Interviewer: The target is a bacterial thiamine pyrophosphate-binding protein: MIQRSDLLRAVREATSSEIVVSVMSAVKGWDRLPEHFFWCTAMGYGSSVGLGLALAQPDRKVIVLDGDGSLLMNLGSLVTIAGVAPPNLIHVVLENGLYELPGAVELPGEGRFSLSAFARAAGWTRVWQARELGEFESRLAAALNEPGPVFLSAEVAPGSGEGLPKMTLVGMTRELTRALEPE

The starting minibinder is: SKIGEEAYEEAKKVIRENPNSAEVVAQKIAKIPVRYLLENGDKLTRKELRVMLLLLALSSQMQSEYEENGDDGFDAEEVLKEFDEAYKIIIKS

The predicted pose of the binder on its target:
């Protein structure tokens, strides 16, 4: 199993100009957002936001940090993404078997399904699983250097993360505006 | 732009209609950029995209405030003022 803080550090260290979109629970425990990171709070919509950003920013990789519970709320998005086939999308799913935020609750049917199998059935051809940090780092590095879409499942430890990054709306707007400046 | 202005006005309406719940505002606001991104993602100007990202940031800020403070500190009028200031940064850039 991967500690969520180690996974988030690995993503931060592997990225610079890439766009990272996360479901809110995935950014718990970060001190601050890097300039190229931002987040959303819509459970079930991380993949849809990721697809939209991949279409809007075709020259930049878009990395989605999704929760397993969040993805289960919108499995149909896997079919849509496979059909559009955005080469710059990397969809990372943090699998811990819980609905995160607020009051963690066990997923229905936990242990009886595979999100990677759903992705393959939906038409994704680049589907990987990582159980250990080194494996995750290797798969993420490969995904950053080749055409996607890539589905990357990470087996994470439950119940980690403290508070959310604190920023004012004006402060966040300036950071997001800077992150999307033309190079 | 028309799309950016429509999204901004829609978000303001959500805040005004839900003046007592940061959590409800967070959930409803997050859906707005998702819709525009899915329907128009390949057609959005950079300013329009920045408006969508502002809405995601607003949603995230409201959820964070709810988790820390519940609805006790929520002031819809203050949020609208900060949101307008942030929007003006985008449209003037």
């Amino acid at each position: 199993m991967i500690q969520r803080s180690d996974l988030l550090r690995a993503v931060r260290e592997a990225t610079s100009s890439e766009i990272v979109v996360s479901v809110m629970s995935a950014v718990k425990g970060w001190d601050r957002l890097p300039e190229h990171f931002f987040w959303c709070t819509a459970m079930g919509y991380g993949s849809s936001v990721g697809l939209g950003l991949a279409l809007a920013q075709p020259d930049r990789k878009v990395i989605v940090l999704d929760g397993d519970g969040s993805l289960l709320m919108n499995l149909g998005s896997l079919v849509t993404i496979a059909g559009v086939a955005p080469p710059n999308l990397i969809h990372v799913v943090l699998e811990n078997g819980l609905y995160e935020l607020p009051g963690a609750v066990e997923l229905p049917g936990e242990g009886r399904f595979s999100l990677s199998a759903f992705a393959r059935a939906a038409g994704w051809t680049r589907v990987w699983q990582a159980r250990e940090l080194g494996e995750f780092e290797s798969r993420l590095a490969a995904a950053l250097n080749e055409p996607g879409p890539v589905f990357l499942s990470a087996e994470v430890a439950p119940g980690s993360g403290e508070g959310l990054p604190k920023m004012t709306l004006v402060g966040m707007t300036r950071e997001l505006t800077r992150a999307l400046e033309p190079e | 732009s028309k799309i950016g202005e429509e999204a901004y006005e829609e978000a303001k309406k959500v805040i005004r209609e839900n003046p007592n719940s940061a959590e409800v505002v967070a959930q409803k606001i997050a859906k707005i950029p998702v819709r525009y991104l899915l329907e128009n993602g390949d057609k959005l100007t950079r300013k329009e995209l920045r408006v969508m990202l502002l809405l995601l940031a607003l949603s995230s800020q409201m959820q964070s405030e709810y988790e820390e403070n519940g609805d006790d500190g929520f002031d819809a009028e203050e949020v609208l003022k900060e949101f307008d200031e942030a929007y003006k940064i985008i449209i003037k850039s």

Designer: Every structure and binding effect discussed here is computed, not measured.

Interviewer: Were the binder to carry E67D, how would it fare?

Designer: Likely on par with the start, which remains the working design. Binder Glu67, on helix 3, only grazes target Met24 and Leu101. The shorter aspartate keeps the charge but makes no lasting contact, so there seems little to lose.

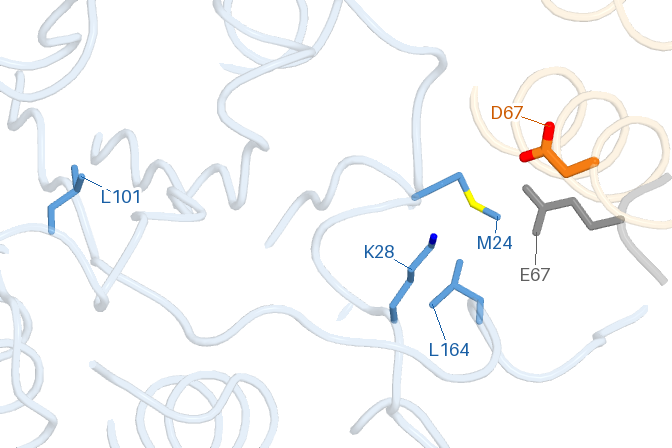
E67D, with the old side chain gray, the new one orange, and target Met24, Leu101 and Leu164 blue. Dashes in these pictures mark polar contacts in a single prediction; some don't hold up in repeat predictions, and the text doesn't count them.

Interviewer: Can you tell me whether L56N improves affinity?

Designer: No, predicted affinity drops. Binder Leu56, on helix 3, rests against target Val49, whereas asparagine only brushes that valine, Trp39, Cys40 and Thr41. A polar amide is probably a poor substitute for hydrophobic packing here.

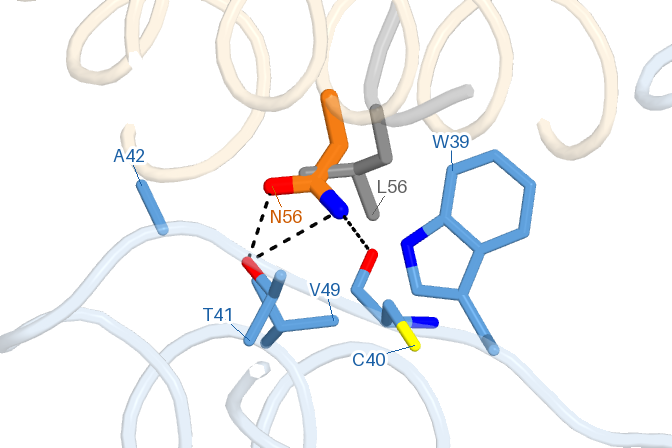
L56N beside target Trp39, Cys40, Thr41 and Val49.

Interviewer: Tag the design with L37N and F83L: better, worse or tie.

Designer: Worse, as modelled. On binder helix 2, Leu37 lies against target Gly52, a contact asparagine gives up. On helix 4, replacing Phe83 with the smaller leucine leaves target Leu169 almost out of reach. Either loss of packing could be responsible.

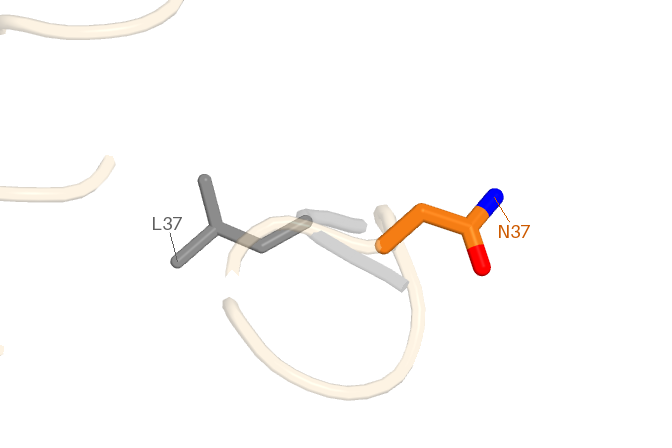
L37N, with the old binder overlaid on the new pose and no target residue near enough to draw.

Interviewer: Do R46Y and A57N undermine what the working design does well?

Designer: No, they are predicted to build on it, and both join the working design. On binder helix 3, Arg46 hydrogen-bonds to the backbone of target Leu180 and touches Pro182. Tyrosine trades that bond for packing against target Gln57, Leu180 and Pro182, which plausibly suits its broad ring. Binder position 57 meets target Met172 as either alanine or asparagine. The mutations arrive together, so neither gets sole credit.

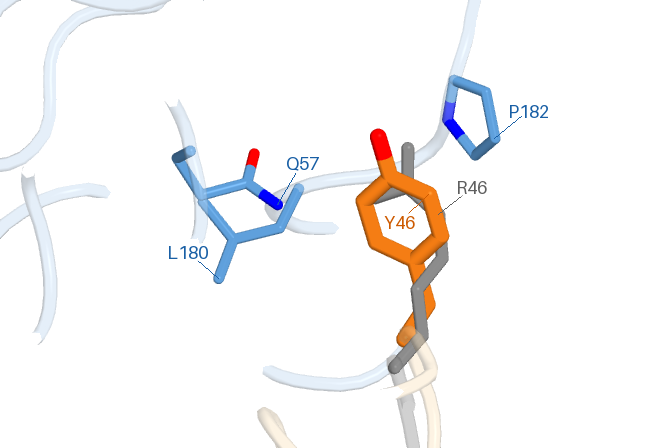
R46Y beside target Gln57, Leu180 and Pro182.

Interviewer: How would the binder fare with R50L?

Designer: Likely level with the working design, so arginine stays. Binder Arg50, on helix 3, contacts target Leu176 and Thr177, hydrogen-bonds to the latter's backbone and forms a salt bridge with Glu181. Leucine loses the polar links but adds packing against target Leu180, while binder Tyr46 gains hydrogen bonds to the target backbone. These changes may cancel out.

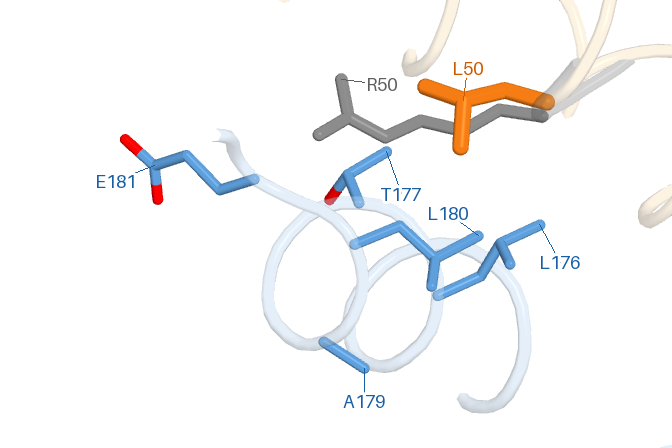
R50L beside target Leu176, Thr177, Leu180 and Glu181.

Interviewer: Does L38Y improve affinity?

Designer: No, computed affinity falls. Binder Leu38, on helix 2, sits against target Ser48 and Leu51. Tyrosine keeps Leu51 but exchanges Ser48 for Thr80. The ring may fit less comfortably, though the contacts alone don't explain the drop.

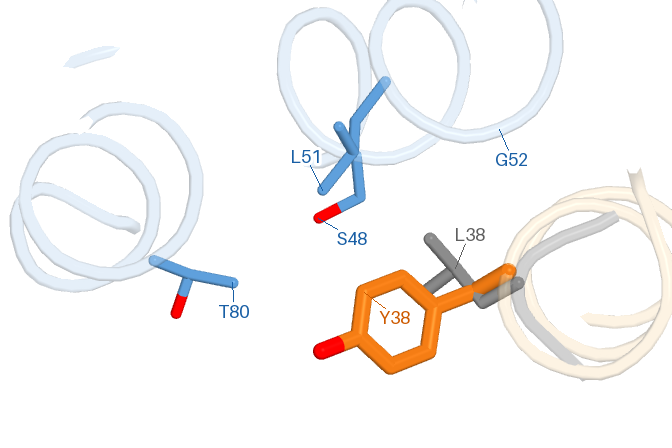
L38Y beside target Ser48, Leu51 and Thr80.

Interviewer: Better, worse or tie for L56Y with E85V?

Designer: Predicted to be far worse. Binder Tyr56 retains target Val49 and also reaches Tyr45, while position 85, on helix 4, touches target Val170 before and after. Those contacts don't account for so large a fall. Crowding by the ring or loss of the glutamate's charge might contribute.

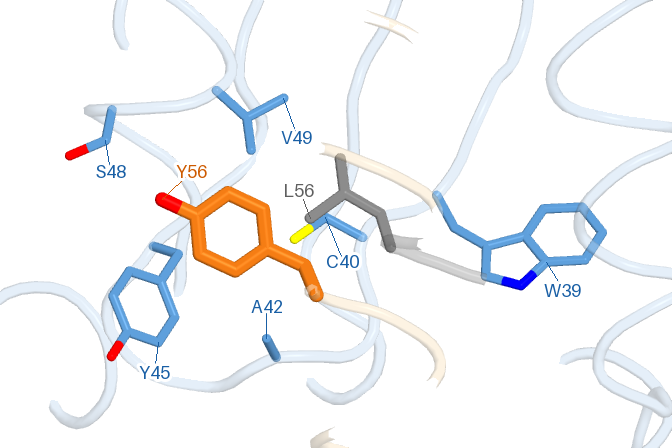
L56Y beside target Trp39, Tyr45 and Val49.

Interviewer: Do L56E and E82L undermine the working design?

Designer: Yes, severely, in the prediction. No reliable bound arrangement emerges, so the new contacts are unknown. Beforehand, binder Leu56 meets target Val49, and Glu82, on helix 4, hydrogen-bonds to the backbone of target Leu169 and Val170. Burying a charge beside valine is usually costly, and a leucine side chain cannot make those bonds, so both mutations are suspects.

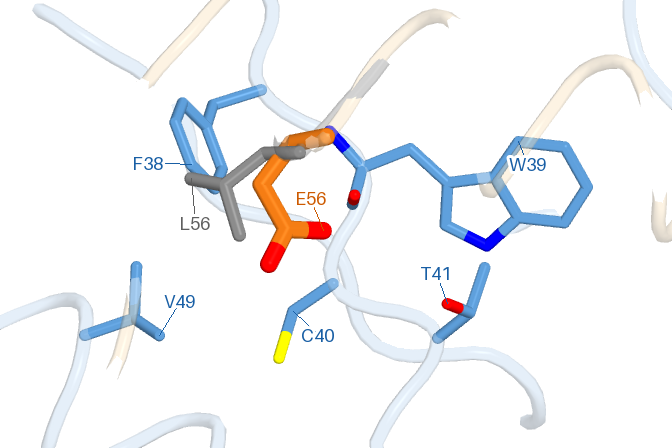
L56E beside target Phe38, Trp39 and Val49.

Interviewer: Were the binder to carry S60G, how would it compare?

Designer: Likely better, and the working design takes it on. Binder Ser60, on helix 3, leans on target Trp39. Glycine only skims Trp39 and Thr41, but binder Ser64, a turn along, now packs against that tryptophan. Glycine usually costs helix stability, yet removing the side chain may let this helix settle closer to the target.

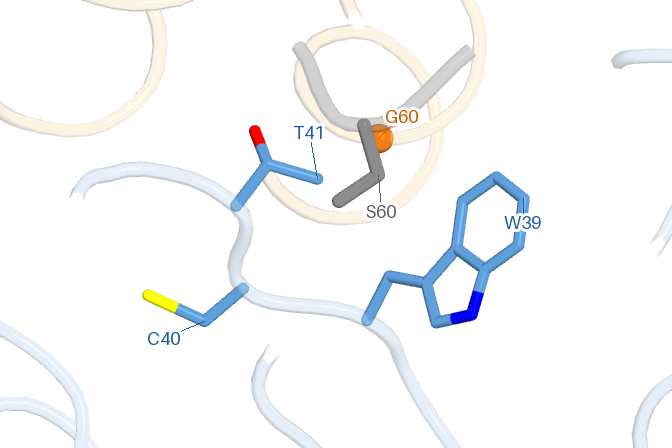
S60G beside target Trp39, Cys40 and Thr41.

Interviewer: Tell me whether G41A improves affinity.

Designer: No, it is expected to drop. Binder Gly41 sits in a loop, scarcely touching target Leu55 and Ala56. Alanine packs against both, but binder Arg50 loses its hydrogen bond to the backbone of target Leu180. Perhaps the loop needs a conformation that glycine adopts more easily, or the methyl group nudges the binder aside.

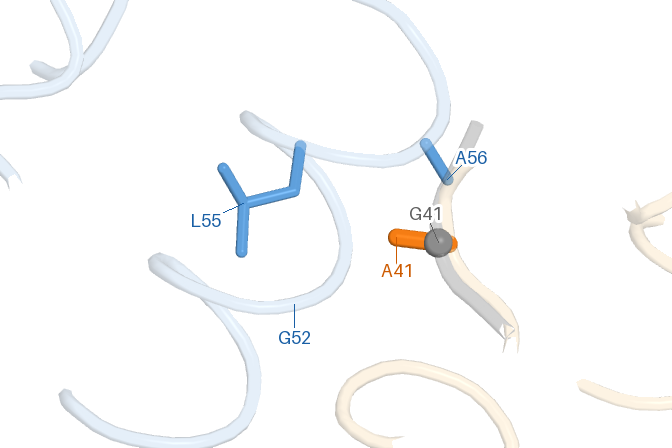
G41A beside target Gly52, Leu55 and Ala56.

Interviewer: Tag G41A combined with E67L: better, worse or tie.

Designer: Worse than the working design, by prediction. Binder Ala41 again meets target Leu55 and Ala56. Binder Glu67, which by now rests on target Met24 and Leu164, gives way to a leucine that contacts Leu101 instead. G41A alone already fares worse, so E67L fails to rescue it but may not be harmful itself.

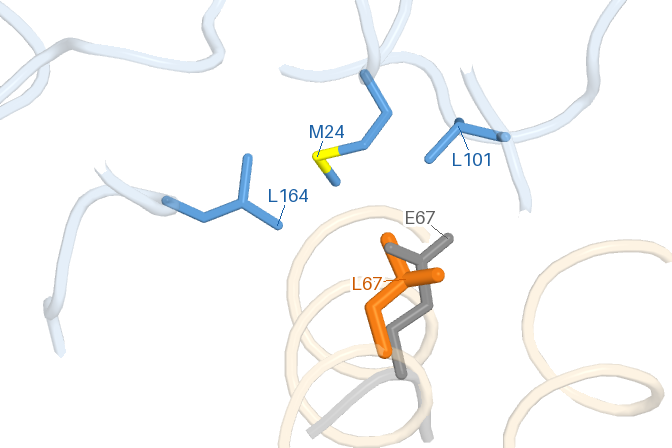
E67L beside target Met24, Leu101 and Leu164.

Interviewer: Do L49E and R50E undermine what already works?

Designer: Yes, they are predicted to. On binder helix 3, Leu49 touches target Gln57; glutamate keeps that contact, adds a hydrogen bond and reaches Ala56. Binder Glu50, however, loses arginine's bonds to the backbone of target Thr177 and Leu180 and brings a negative charge close to Glu181. Repulsion would fit the earlier tolerance of neutral leucine there, though neither glutamate appears alone.

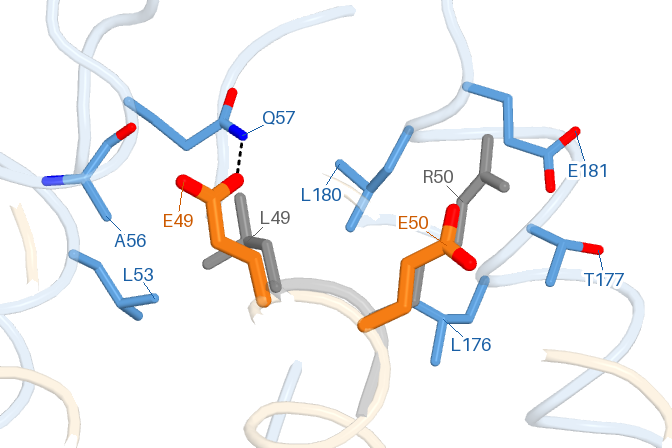
R50E and L49E beside target Ala56, Gln57, Thr177 and Glu181.

Interviewer: How would the binder fare carrying S59R and A86T?

Designer: Likely far worse, with no trustworthy placement on the target. In the working design, Ser59 on helix 3 hydrogen-bonds to target Thr41, and Ala86 on helix 4 nestles against target Leu169 and Thr173. Long, charged arginine or branched threonine could overfill these sites, but their effects can't be separated.

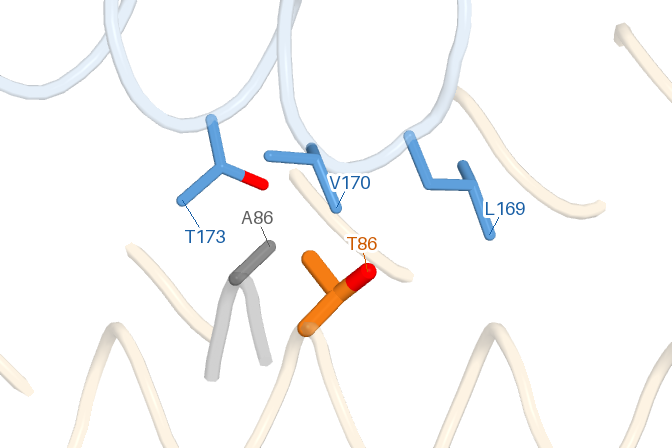
A86T beside target Leu169, Val170 and Thr173.

Interviewer: Does I90S improve affinity?

Designer: No, modelled affinity declines. Binder Ile90, on helix 4, presses against target Thr173, while serine only brushes Thr173 and Thr177. Binder Arg50 also loses its bonds to the target backbone, suggesting that isoleucine's nonpolar bulk helps seat this end of the interface.

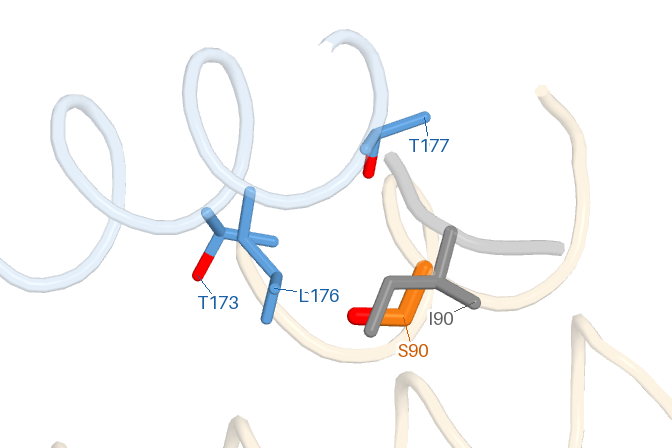
I90S beside target Thr173, Leu176 and Thr177.

Interviewer: Better, worse or tie for G41W with L54Y?

Designer: Far worse, as computed, and the complex is too uncertain to show new contacts. Tryptophan replaces the binder's loop glycine near target Leu55 and Ala56, where even alanine is disfavored. Tyrosine replaces binder Leu54, on helix 3, which lies against target Leu169. Excess bulk at either site is a plausible cause.

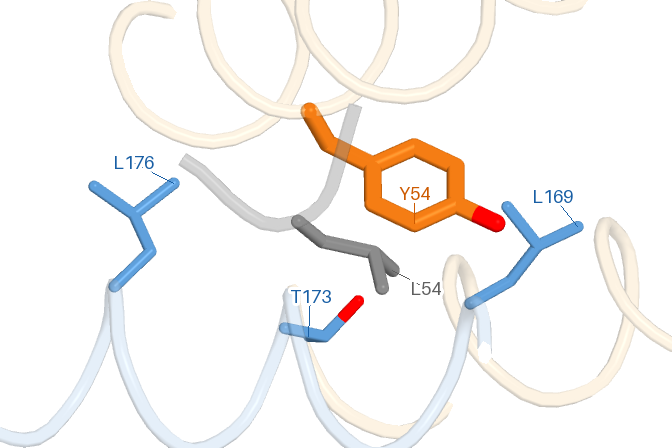
L54Y beside target Leu169, Thr173 and Leu176.

Interviewer: Which design comes out best overall?

Designer: The one carrying R46Y, A57N and S60G, predicted to be far better than the start, with a confidently modelled interface: SKIGEEAYEEAKKVIRENPNSAEVVAQKIAKIPVRYLLENGDKLTYKELRVMLLLLNLSGQMQSEYEENGDDGFDAEEVLKEFDEAYKIIIKS

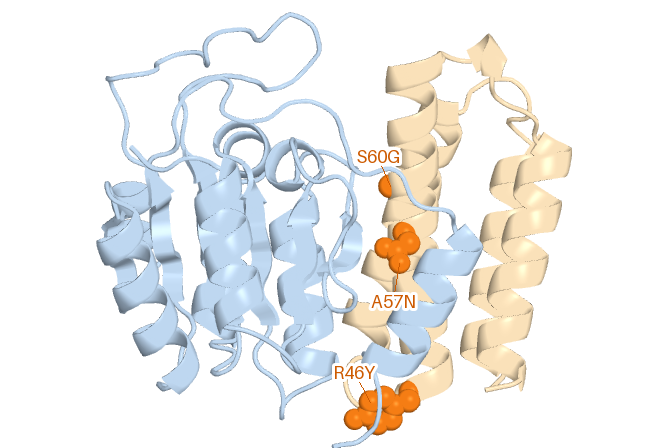
The final complex, with the target pale blue, the binder pale orange, and the side chains changed by R46Y, A57N and S60G as orange spheres.

Interviewer: What does this target want from a binder?

Designer: The predictions favor closely fitted nonpolar side chains along two target helices. Binder Val34, Leu37, Leu38 and Leu56 cover the stretch from target Tyr45 to Leu53. Binder Leu54, Leu58, Phe83, Ala86 and Ile90 gather around target Leu169 and Thr173. Single mutations support leucine over tyrosine at 38, leucine over asparagine at 56, and isoleucine over serine at 90.

They also favor glycine at binder positions 41 and 60, and Tyr46 together with Asn57. The best design keeps polar links from binder Ser59 to target Thr41, binder Glu68 to target Lys166, and binder Glu82 to the target backbone, though no design isolates their value. Binder position 50 accepts arginine or leucine.

The predictions argue against polar replacements at binder positions 56 and 90 and added bulk at 38 and 41. More tentatively, since the evidence comes from paired mutations, they discourage negative charge near target Glu181 and larger side chains at binder positions 54, 56, 59 and 86.